Q: The target is 2-amino-4-hydroxy-6-hydroxymethyldihydropteridine pyrophosphokinase, from Spirochaetota.
Target sequence: MEVVTLGLGANRSFNNSSPVQTLLLAVRALRTVLSDLRFSSVYQTGALYVTDQADFYNMIVRGGFEGSPQTLLSCIHDIENRYGRDRSQEVRNGPRTLDIDIELFGNTLVHQKNLIIPHERMLERAFVLVPLVEILRNSADTERSGLSLYESCLEREAVSAQKISKFLDAAEFQAQL
Starting binder, the first incumbent: MSEEERRRREREEQDRQVREILAEMLAEIREALRKVERAKDERDREKEAQELEFRITKFALRLQLIEQNARQ

Predicted starting complex, target first:
């Protein structure tokens, strides 16, 4: 059993399905896949600017997983397909409203065509690092591996310039599960 | 094949995969360094230096994971 770290992202669909509701459904499904599941607050990222672009909402989920990285990827794809499609506009598969990425899988390194762990871009993404640092700061010392590295990445201009704000506290998210 | 021989082969395969991953990342770091050296102006140099730093940080994370694996 390895402790895995997943990045969840949801956006609002064309017909206004709630991103927070999408995240709630995903976390409920992940409770059946991961043991001792913990999660961060929900963070709002993306454009709130002059354009009418949908906001993106991100959180980190951590828990124990029994199986291979490839098995976990399959579980994730099933959850994405079940809860992350906007079917409001056409007969073909609608645009994706939920993305789940494997950020870390214990201390395992995987470099395959369709699976790279640690995630290729995690260290440049505030929407991964901010919620991840939140969880690690609230964890036992033995579970904080990498914390200082992630904190140093957040101080870099390329990362600190990314707009991100807490949208829903972890306790408030827990109350709605 | 004995259980000890099977475990030894698995560890040897893991070590080989790790060496291949690290070699690839070092090659990427070398290429990023060349881009910093060849940057045409200060703006491009800053952009390439950020990319180089990112690739070094990715490498550092892999080293931390390798160290943790060696402990257990």
């Amino acid at each position: 059993m390895e402790v895995v770290t997943l990045g969840l992202g949801a956006n609002r669909s064309f017909n206004n399905s709630s991103p927070v509701q999408t995240l709630l459904l995903a976390v409920r499904a992940l409770r059946t896949v991961l043991s001792d599941l913990r999660f961060s607050s929900v963070y709002q990222t993306g454009a709130l600017y002059v354009t009418d672009q949908a906001d993106f909402y991100n959180m980190i989920v951590r828990g124990g997983f029994e199986g291979s990285p490839q098995t976990l990827l399959s579980c994730i794809h099933d959850i994405e397909n079940r809860y992350g499609r906007d079917r409001s506009q056409e007969v073909r598969n609608g645009p994706r409203t939920l993305d789940i990425d494997i950020e870390l899988f214990g201390n395992t390194l995987v470099h395959q065509k369709n699976l790279i762990i640690p995630h290729e871009r995690m260290l440049e993404r505030a929407f991964v690092l901010v919620p991840l640092v939140e969880i690690l700061r609230n964890s036992a010392d033995t579970e904080r591996s990498g914390l200082s590295l992630y904190e140093s990445c957040l101080e870099r201009e390329a990362v600190s310039a990314q707009k991100i704000s807490k949208f829903l506290d972890a306790a408030e998210f827990q109350a709605q599960l | 094949m004995s259980e000890e021989e099977r475990r030894r082969r698995e560890r040897e395969e893991q070590d080989r995969q790790v060496r291949e991953i690290l070699a690839e990342m070092l090659a990427e770091i070398r290429e990023a360094l060349r881009k910093v050296e060849r940057a045409k102006d200060e703006r491009d140099r800053e952009k390439e230096a950020q990319e180089l730093e990112f690739r070094i940080t990715k490498f550092a994370l892999r080293l931390q994971l390798i160290e943790q694996n060696a402990r257990q």
The structures, and the direction in which each edit moves binding, are computed predictions that no measurement has confirmed.
The first design is Lys58Arg/Asn69Ile, both on the binder's second helix. Lys58 forms a salt bridge with the target's Glu120, while the side chain of Asn69 hydrogen-bonds to the backbone of the target's Asn107 and rests against that residue. Quick sanity check on Lys58Arg/Asn69Ile: gain, loss, or wash?

A: Loss, and a large one by prediction, so the incumbent stays. The binder shifts in its modelled pose. Arg58 now pairs with the target's Glu124 but sits near its Arg121, a like charge, and Ile69 lies against Asn107, Leu109 and Pro118. Elsewhere, binder Glu53 loses its salt bridge to the target's Arg156. The contacts don't show which edit is to blame.

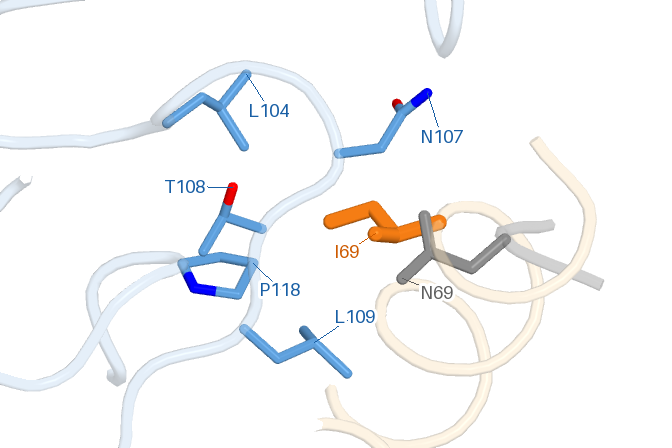
Asn69Ile with the old binder laid onto the new pose: old side chain gray, new one orange, and target residues including Asn107, Leu109 and Pro118 blue. Dashes in these pictures mark polar contacts in a single prediction; the text counts only contacts that most of the models share.

Q: Next, Glu24Phe/Phe54Glu/Leu61Tyr. Glu24, on the first helix, only grazes the target's His111. On the second helix, Phe54 lies against the target's Leu123 and Glu124, and Leu61 fills a greasy patch formed by its Pro118, Leu123, Leu149 and Tyr150. What happens to binding in this variant?

A: It likely goes down, and by a large margin; the incumbent stays. The prediction doesn't settle on a reliable arrangement of the two proteins, so there are no new contacts to interpret. One possible reason is that Glu54 would bring a negative charge to where Phe54 sat beside the target's Glu124, though the three edits can't be separated.

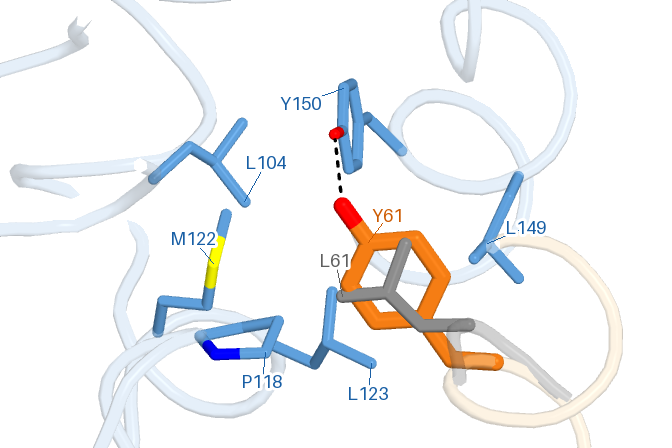
Leu61Tyr, with the target's Pro118, Leu123, Leu149 and Tyr150 among the residues drawn.

Q: The next design is Thr57Tyr/Gln68Asn, again on the second helix. Thr57 touches the target's Leu123, Leu149 and Arg156 and hydrogen-bonds to that arginine. Gln68, nearer the end of the helix, lies against the target's Asn107. Could Thr57Tyr/Gln68Asn cost the binder some of its grip on the target?

A: No, the grip is predicted to tighten, and this design becomes the incumbent, carrying Tyr57 and Asn68 forward. Tyr57 leaves Leu123 but spreads over the target's Leu149, Ser152, Cys153 and Arg156. Asn68 still touches Asn107 and now hydrogen-bonds to both it and Ser145. The backbone of binder Gln50 also gains a hydrogen bond to Arg156. Tyrosine's larger aromatic side chain probably helps by covering more surface, but the two edits came together.

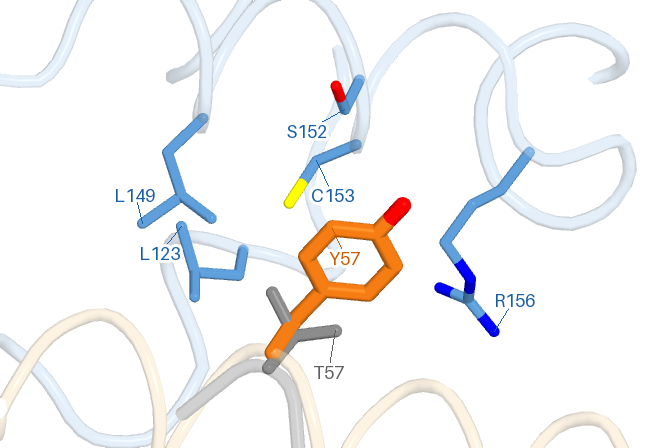
Thr57Tyr, with the target's Leu123, Leu149, Ser152, Cys153 and Arg156.

Q: Now Tyr57Asp/Leu65Asn/Asn68Ser. Tyr57 and Asn68 have the contacts just described, and Leu65, between them on the helix, packs against the target's Asn107, Leu109 and Pro118. How would binding to the target shift if the binder took on these edits?

A: It would likely weaken, plainly though not drastically, so the incumbent stays. Asp57 gains a salt bridge with the target's Arg156 but otherwise touches only Cys153. Asn65 loses Pro118, and Ser68 keeps Asn107 without the hydrogen bonds. The likely reason is that smaller or more polar side chains cover this surface less well; the design doesn't say which edit matters most.

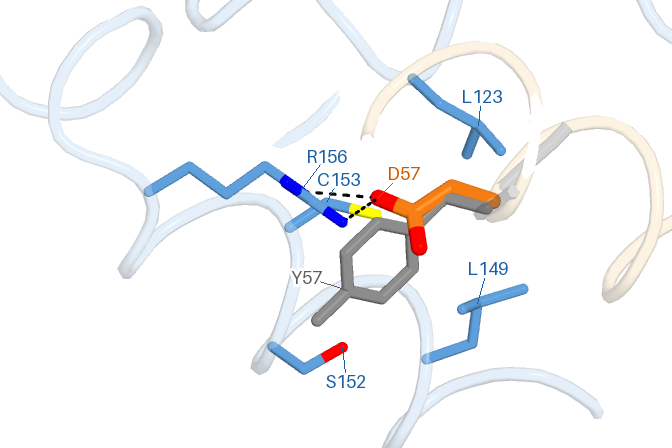
Tyr57Asp, with the target's Leu149, Ser152, Cys153 and Arg156 among the residues drawn.

Q: The next design is Leu65Ala/Asn68Asp/Asn69Asp, three edits near the end of the second helix. Leu65 packs on the target's Asn107, Leu109 and Pro118; Asn68 hydrogen-bonds to its Asn107 and Ser145; Asn69 hydrogen-bonds through its side chain to the backbone of Asn107. Does this make a better or a worse binder?

A: A worse binder, by a large predicted margin, and the incumbent stays. The modelled complex is too uncertain for any new contact to be trusted. Alanine is much smaller than leucine, so lost greasy contact at position 65 is a plausible cause, but the two added negative charges could matter as well.

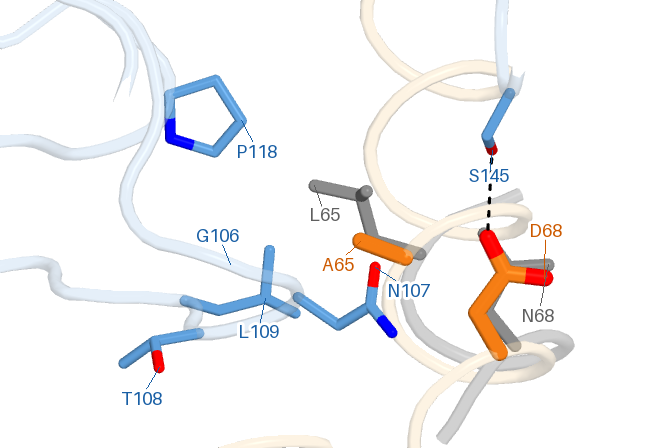
Leu65Ala and Asn68Asp, with the target's Asn107, Leu109, Pro118 and Ser145 among the residues drawn.

Q: Then Glu53Asp/Arg62Met/Leu65Ile. Glu53 forms a salt bridge with the target's Arg156 and lies against it. Arg62 packs on the target's Leu109 and Pro118, and its side chain hydrogen-bonds to the backbone of Pro118. Leu65 touches Asn107, Leu109 and Pro118. Quick sanity check: gain, loss, or wash?

A: Loss, a plain one by prediction, and the incumbent stays. Asp53 keeps the salt bridge and Ile65 keeps all three of its neighbors. Met62 holds on to Leu109 alone. Methionine can't replace arginine's hydrogen bond, which may explain part of the drop, though all three edits changed at once.

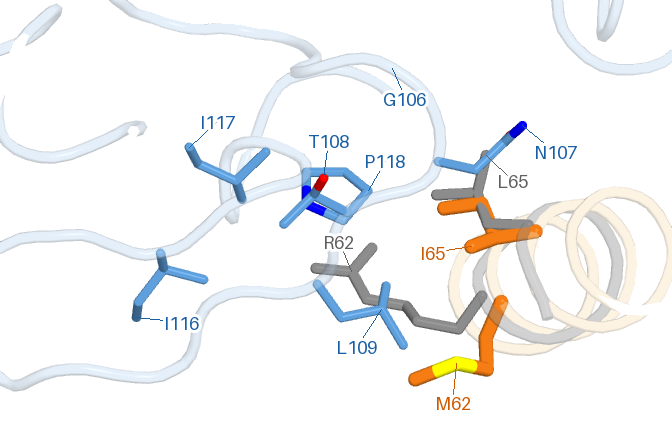
Leu65Ile and Arg62Met, with the target's Asn107, Leu109 and Pro118 among the residues drawn.

Q: The next design is Tyr57Phe/Asn69Ile/Gln72Asp. Tyr57 covers the target's Leu149, Ser152, Cys153 and Arg156; Asn69 hydrogen-bonds to the backbone of its Asn107; Gln72, the binder's last residue, just reaches Asn107. What happens to binding in this variant?

A: It likely goes down, by a large margin, leaving the incumbent in place. Phe57 keeps Leu149 and Arg156 but loses Ser152 and Cys153. Ile69 makes only slight contact with Asn107 and Leu109, and Asp72 has no lasting contact. Thinner contact fits a loss, but doesn't really explain one this large.

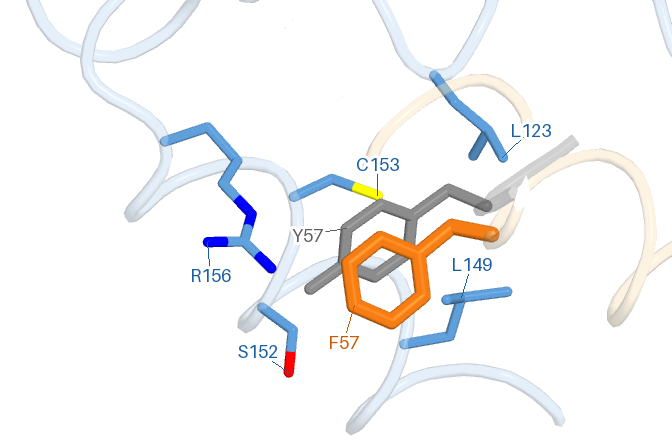
Tyr57Phe, with the target's Leu149, Ser152, Cys153 and Arg156 among the residues drawn.

Q: Now Phe54Asn/Arg62Tyr/Asn69Ile. Phe54 lies against the target's Leu123 and Glu124. Arg62 packs on its Leu109 and Pro118 and hydrogen-bonds to the backbone of Pro118, and Asn69 hydrogen-bonds to the backbone of Asn107. Could these edits cost the binder some of its grip on the target?

A: No, the grip is predicted to tighten, and the design becomes the incumbent, with Asn54, Tyr62 and Ile69 carried forward. Asn54 hydrogen-bonds to the target's Glu124 and Arg156. Tyr62 packs on Leu109, His111 and Pro118 and hydrogen-bonds to His111. Ile69 still rests on Asn107. Tyrosine may suit position 62 because it offers both an aromatic ring and a polar group, but credit can't be divided among the three edits.

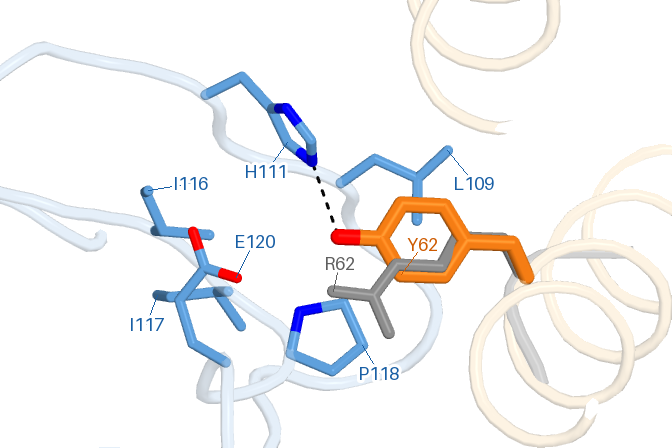
Arg62Tyr, with the target's Leu109, His111 and Pro118 among the residues drawn.

Q: Next, Val18Thr/Glu53Ile/Lys58Phe. Val18, on the first helix, grazes the target's Leu109. Glu53 has its salt bridge with Arg156, and Lys58 now makes only slight contact with the target's Glu120 and Leu123. How would binding shift if the binder took on these edits?

A: It would likely weaken, plainly, so the incumbent stays. Phe58 gains contact with the target's Pro118, His119 and Glu120, Ile53 touches Arg156 without the salt bridge, and Thr18 reaches nothing steadily. Meanwhile, binder Tyr62 loses its hydrogen bond and packing at His111. That loss may outweigh what Phe58 gains, though the edits aren't separated.

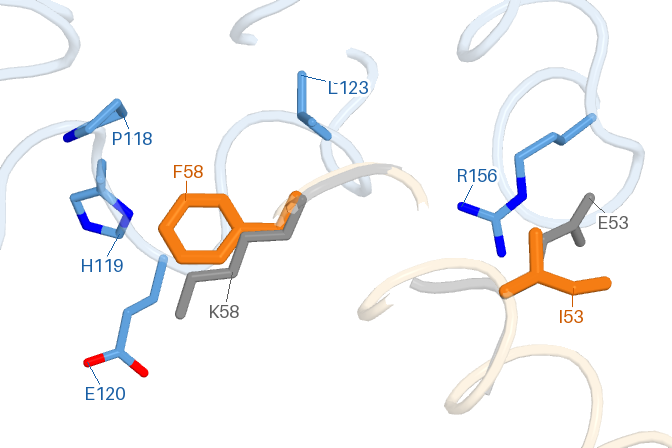
Lys58Phe and Glu53Ile, with the target's Pro118, His119, Glu120 and Arg156 among the residues drawn.

Q: The next design is Gln17Glu/Ala23Gly, both on the first helix, where neither old residue has a steady contact with the target. Does this make a better or a worse binder?

A: Neither; it is predicted to stay comparable, and the incumbent is kept. Glu17 and Gly23 don't touch the target either, which probably explains the lack of change.

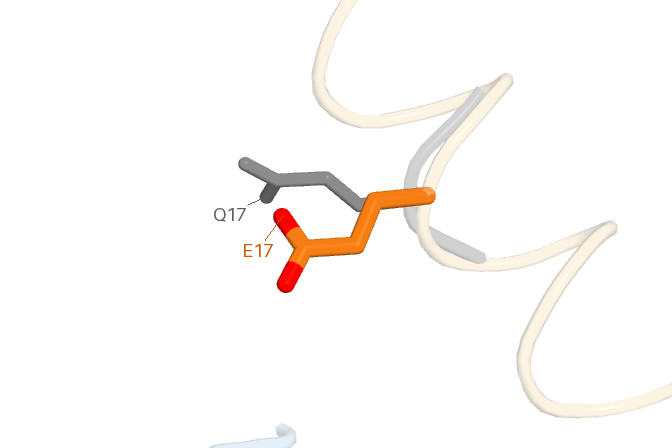
Gln17Glu, with no target residue close enough to be drawn.

Q: Then Gln14Lys/Gln50Leu. Gln14, on the first helix, touches nothing on the target. Gln50, early in the second, lies against the target's Ala158, and its backbone hydrogen-bonds to Arg156. Quick sanity check: gain, loss, or wash?

A: Wash, by prediction, and the incumbent stays. Leu50 keeps Ala158 while the backbone hydrogen bond disappears, and Lys14 remains clear of the target. The retained packing may be enough to hold binding level.

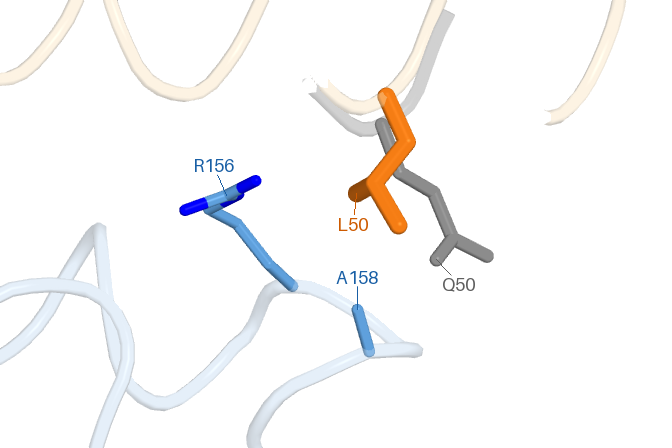
Gln50Leu, with the target's Arg156 and Ala158.

Q: Now Leu63Ala/Gln64Leu, on the second helix. Leu63 has no steady contact with the target, and Gln64 packs on its Leu149. What happens to binding in this variant?

A: It likely stays put, and so does the incumbent. Leu64 trades Leu149 for a slight touch on the target's Ser145 and Gly146, and Ala63 still faces no partner. Contact at position 64 seems to contribute little.

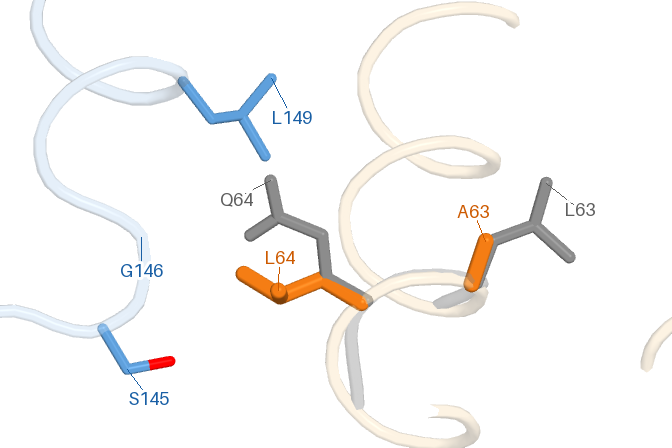
Gln64Leu and Leu63Ala, with the target's Ser145, Gly146 and Leu149.

Q: The next design is Gln14Lys/Gln72Glu. Gln14 is away from the target, and Gln72, at the binder's very end, grazes Asn107. Could these edits cost the binder some of its grip?

A: No, the grip is predicted to stay as before, and the incumbent remains. Glu72 gains a hydrogen bond to the target's Asn107, yet this brings no predicted benefit. The contacts don't say why.

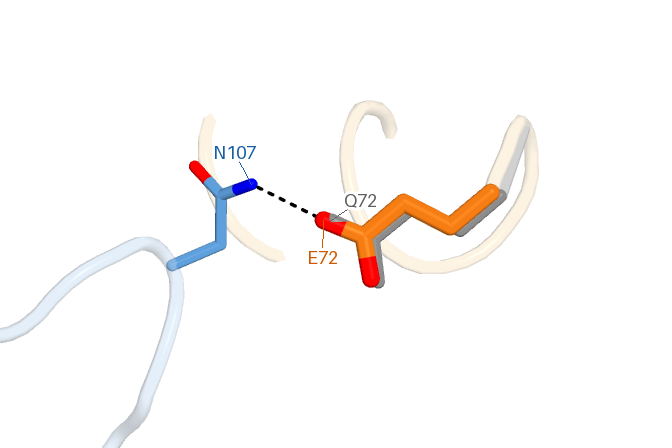
Gln72Glu, with the target's Asn107.

Q: Next, Glu37Arg/Lys58Arg/Gln64Leu. Glu37, on the first helix, has no target contact; Lys58 grazes the target's Glu120 and Leu123; Gln64 packs on Leu149. How would binding shift?

A: It would probably not shift, so the incumbent stays. Arg58 adds faint touches on the target's His111 and Ile116, Leu64 again only brushes Ser145 and Gly146, and Arg37 reaches nothing. Lysine and arginine carry the same charge, which may be why position 58 accepts the swap here.

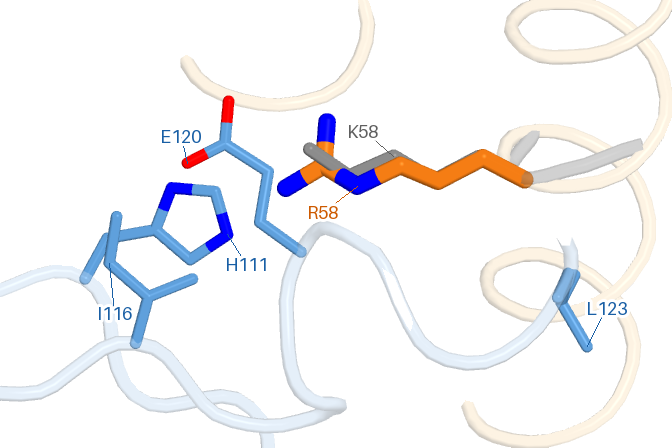
Lys58Arg, with the target's His111, Ile116, Glu120 and Leu123.

Q: Then Glu51Ile/Glu53Val, early in the second helix. Glu51 sits near the target's Glu124, a like charge, while Glu53 forms the salt bridge with Arg156. Does this make a better or a worse binder?

A: Neither; it is predicted to stay comparable, and the incumbent is kept. Ile51 has no steady contact, and Val53 still packs on Arg156 but without the salt bridge. Binder Asn54 also loses its hydrogen bond to that arginine. Relief from the like charges at position 51 may offset those losses.

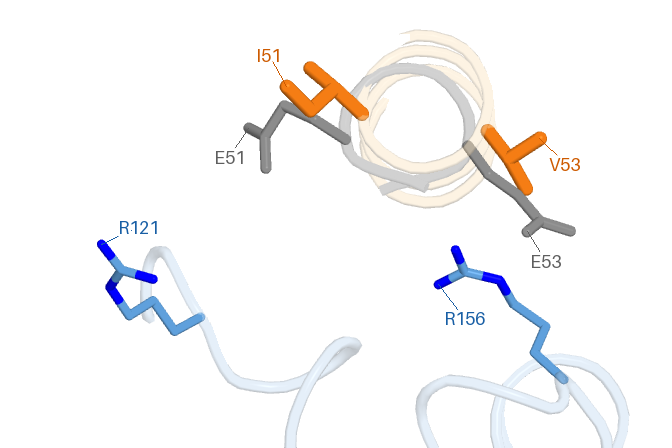
Glu53Val and Glu51Ile, with the target's Arg121 and Arg156.

Q: Which design is the overall best, and what does this target want from a binder?

A: The best is the design that brought in Phe54Asn/Arg62Tyr/Asn69Ile on top of Thr57Tyr/Gln68Asn. It is predicted to bind better than the start.
Final binder: MSEEERRRREREEQDRQVREILAEMLAEIREALRKVERAKDERDREKEAQELENRIYKFALYLQLIENIARQ

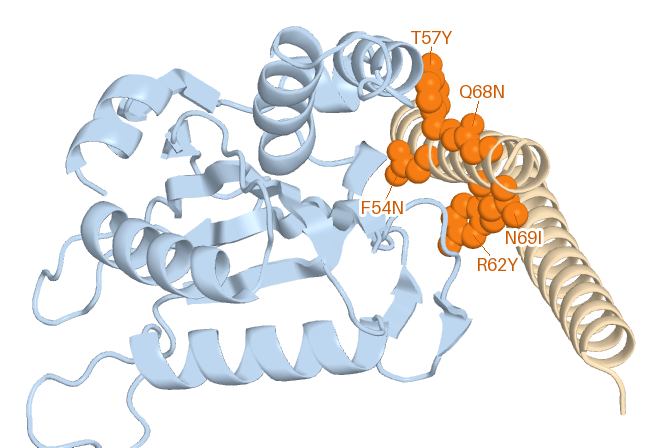
The whole final complex, target pale blue and binder pale orange, with the side chains that differ from the start as orange spheres.

The predictions favor a second helix that carries most of the interface. Leucine looks best at 65, against the target's Asn107, Leu109 and Pro118: alanine, asparagine and isoleucine all appear in weaker designs, though never alone. Leu61 fills the neighboring greasy patch, and its one replacement, tyrosine, came in a design that failed badly alongside other edits.

Tyrosine is favored at 57, near Leu149 and Arg156, and at 62, where it can both pack and hydrogen-bond around His111. Asparagine suits 68, beside Asn107 and Ser145, and also 54, between Glu124 and Arg156. Position 69 depends on its surroundings, since isoleucine appears in both weaker and stronger designs. A glutamate at 53 can pair with Arg156, but valine there, together with Glu51Ile, costs nothing in the prediction.

What to avoid, with the doubt that combined edits leave, is shrinking Leu65, putting aspartate at 57, or adding negative charge beside Glu124. Swaps at 14, 17, 23, 37 and 63, which don't touch the target, change little, so effort is better spent on the residues that do.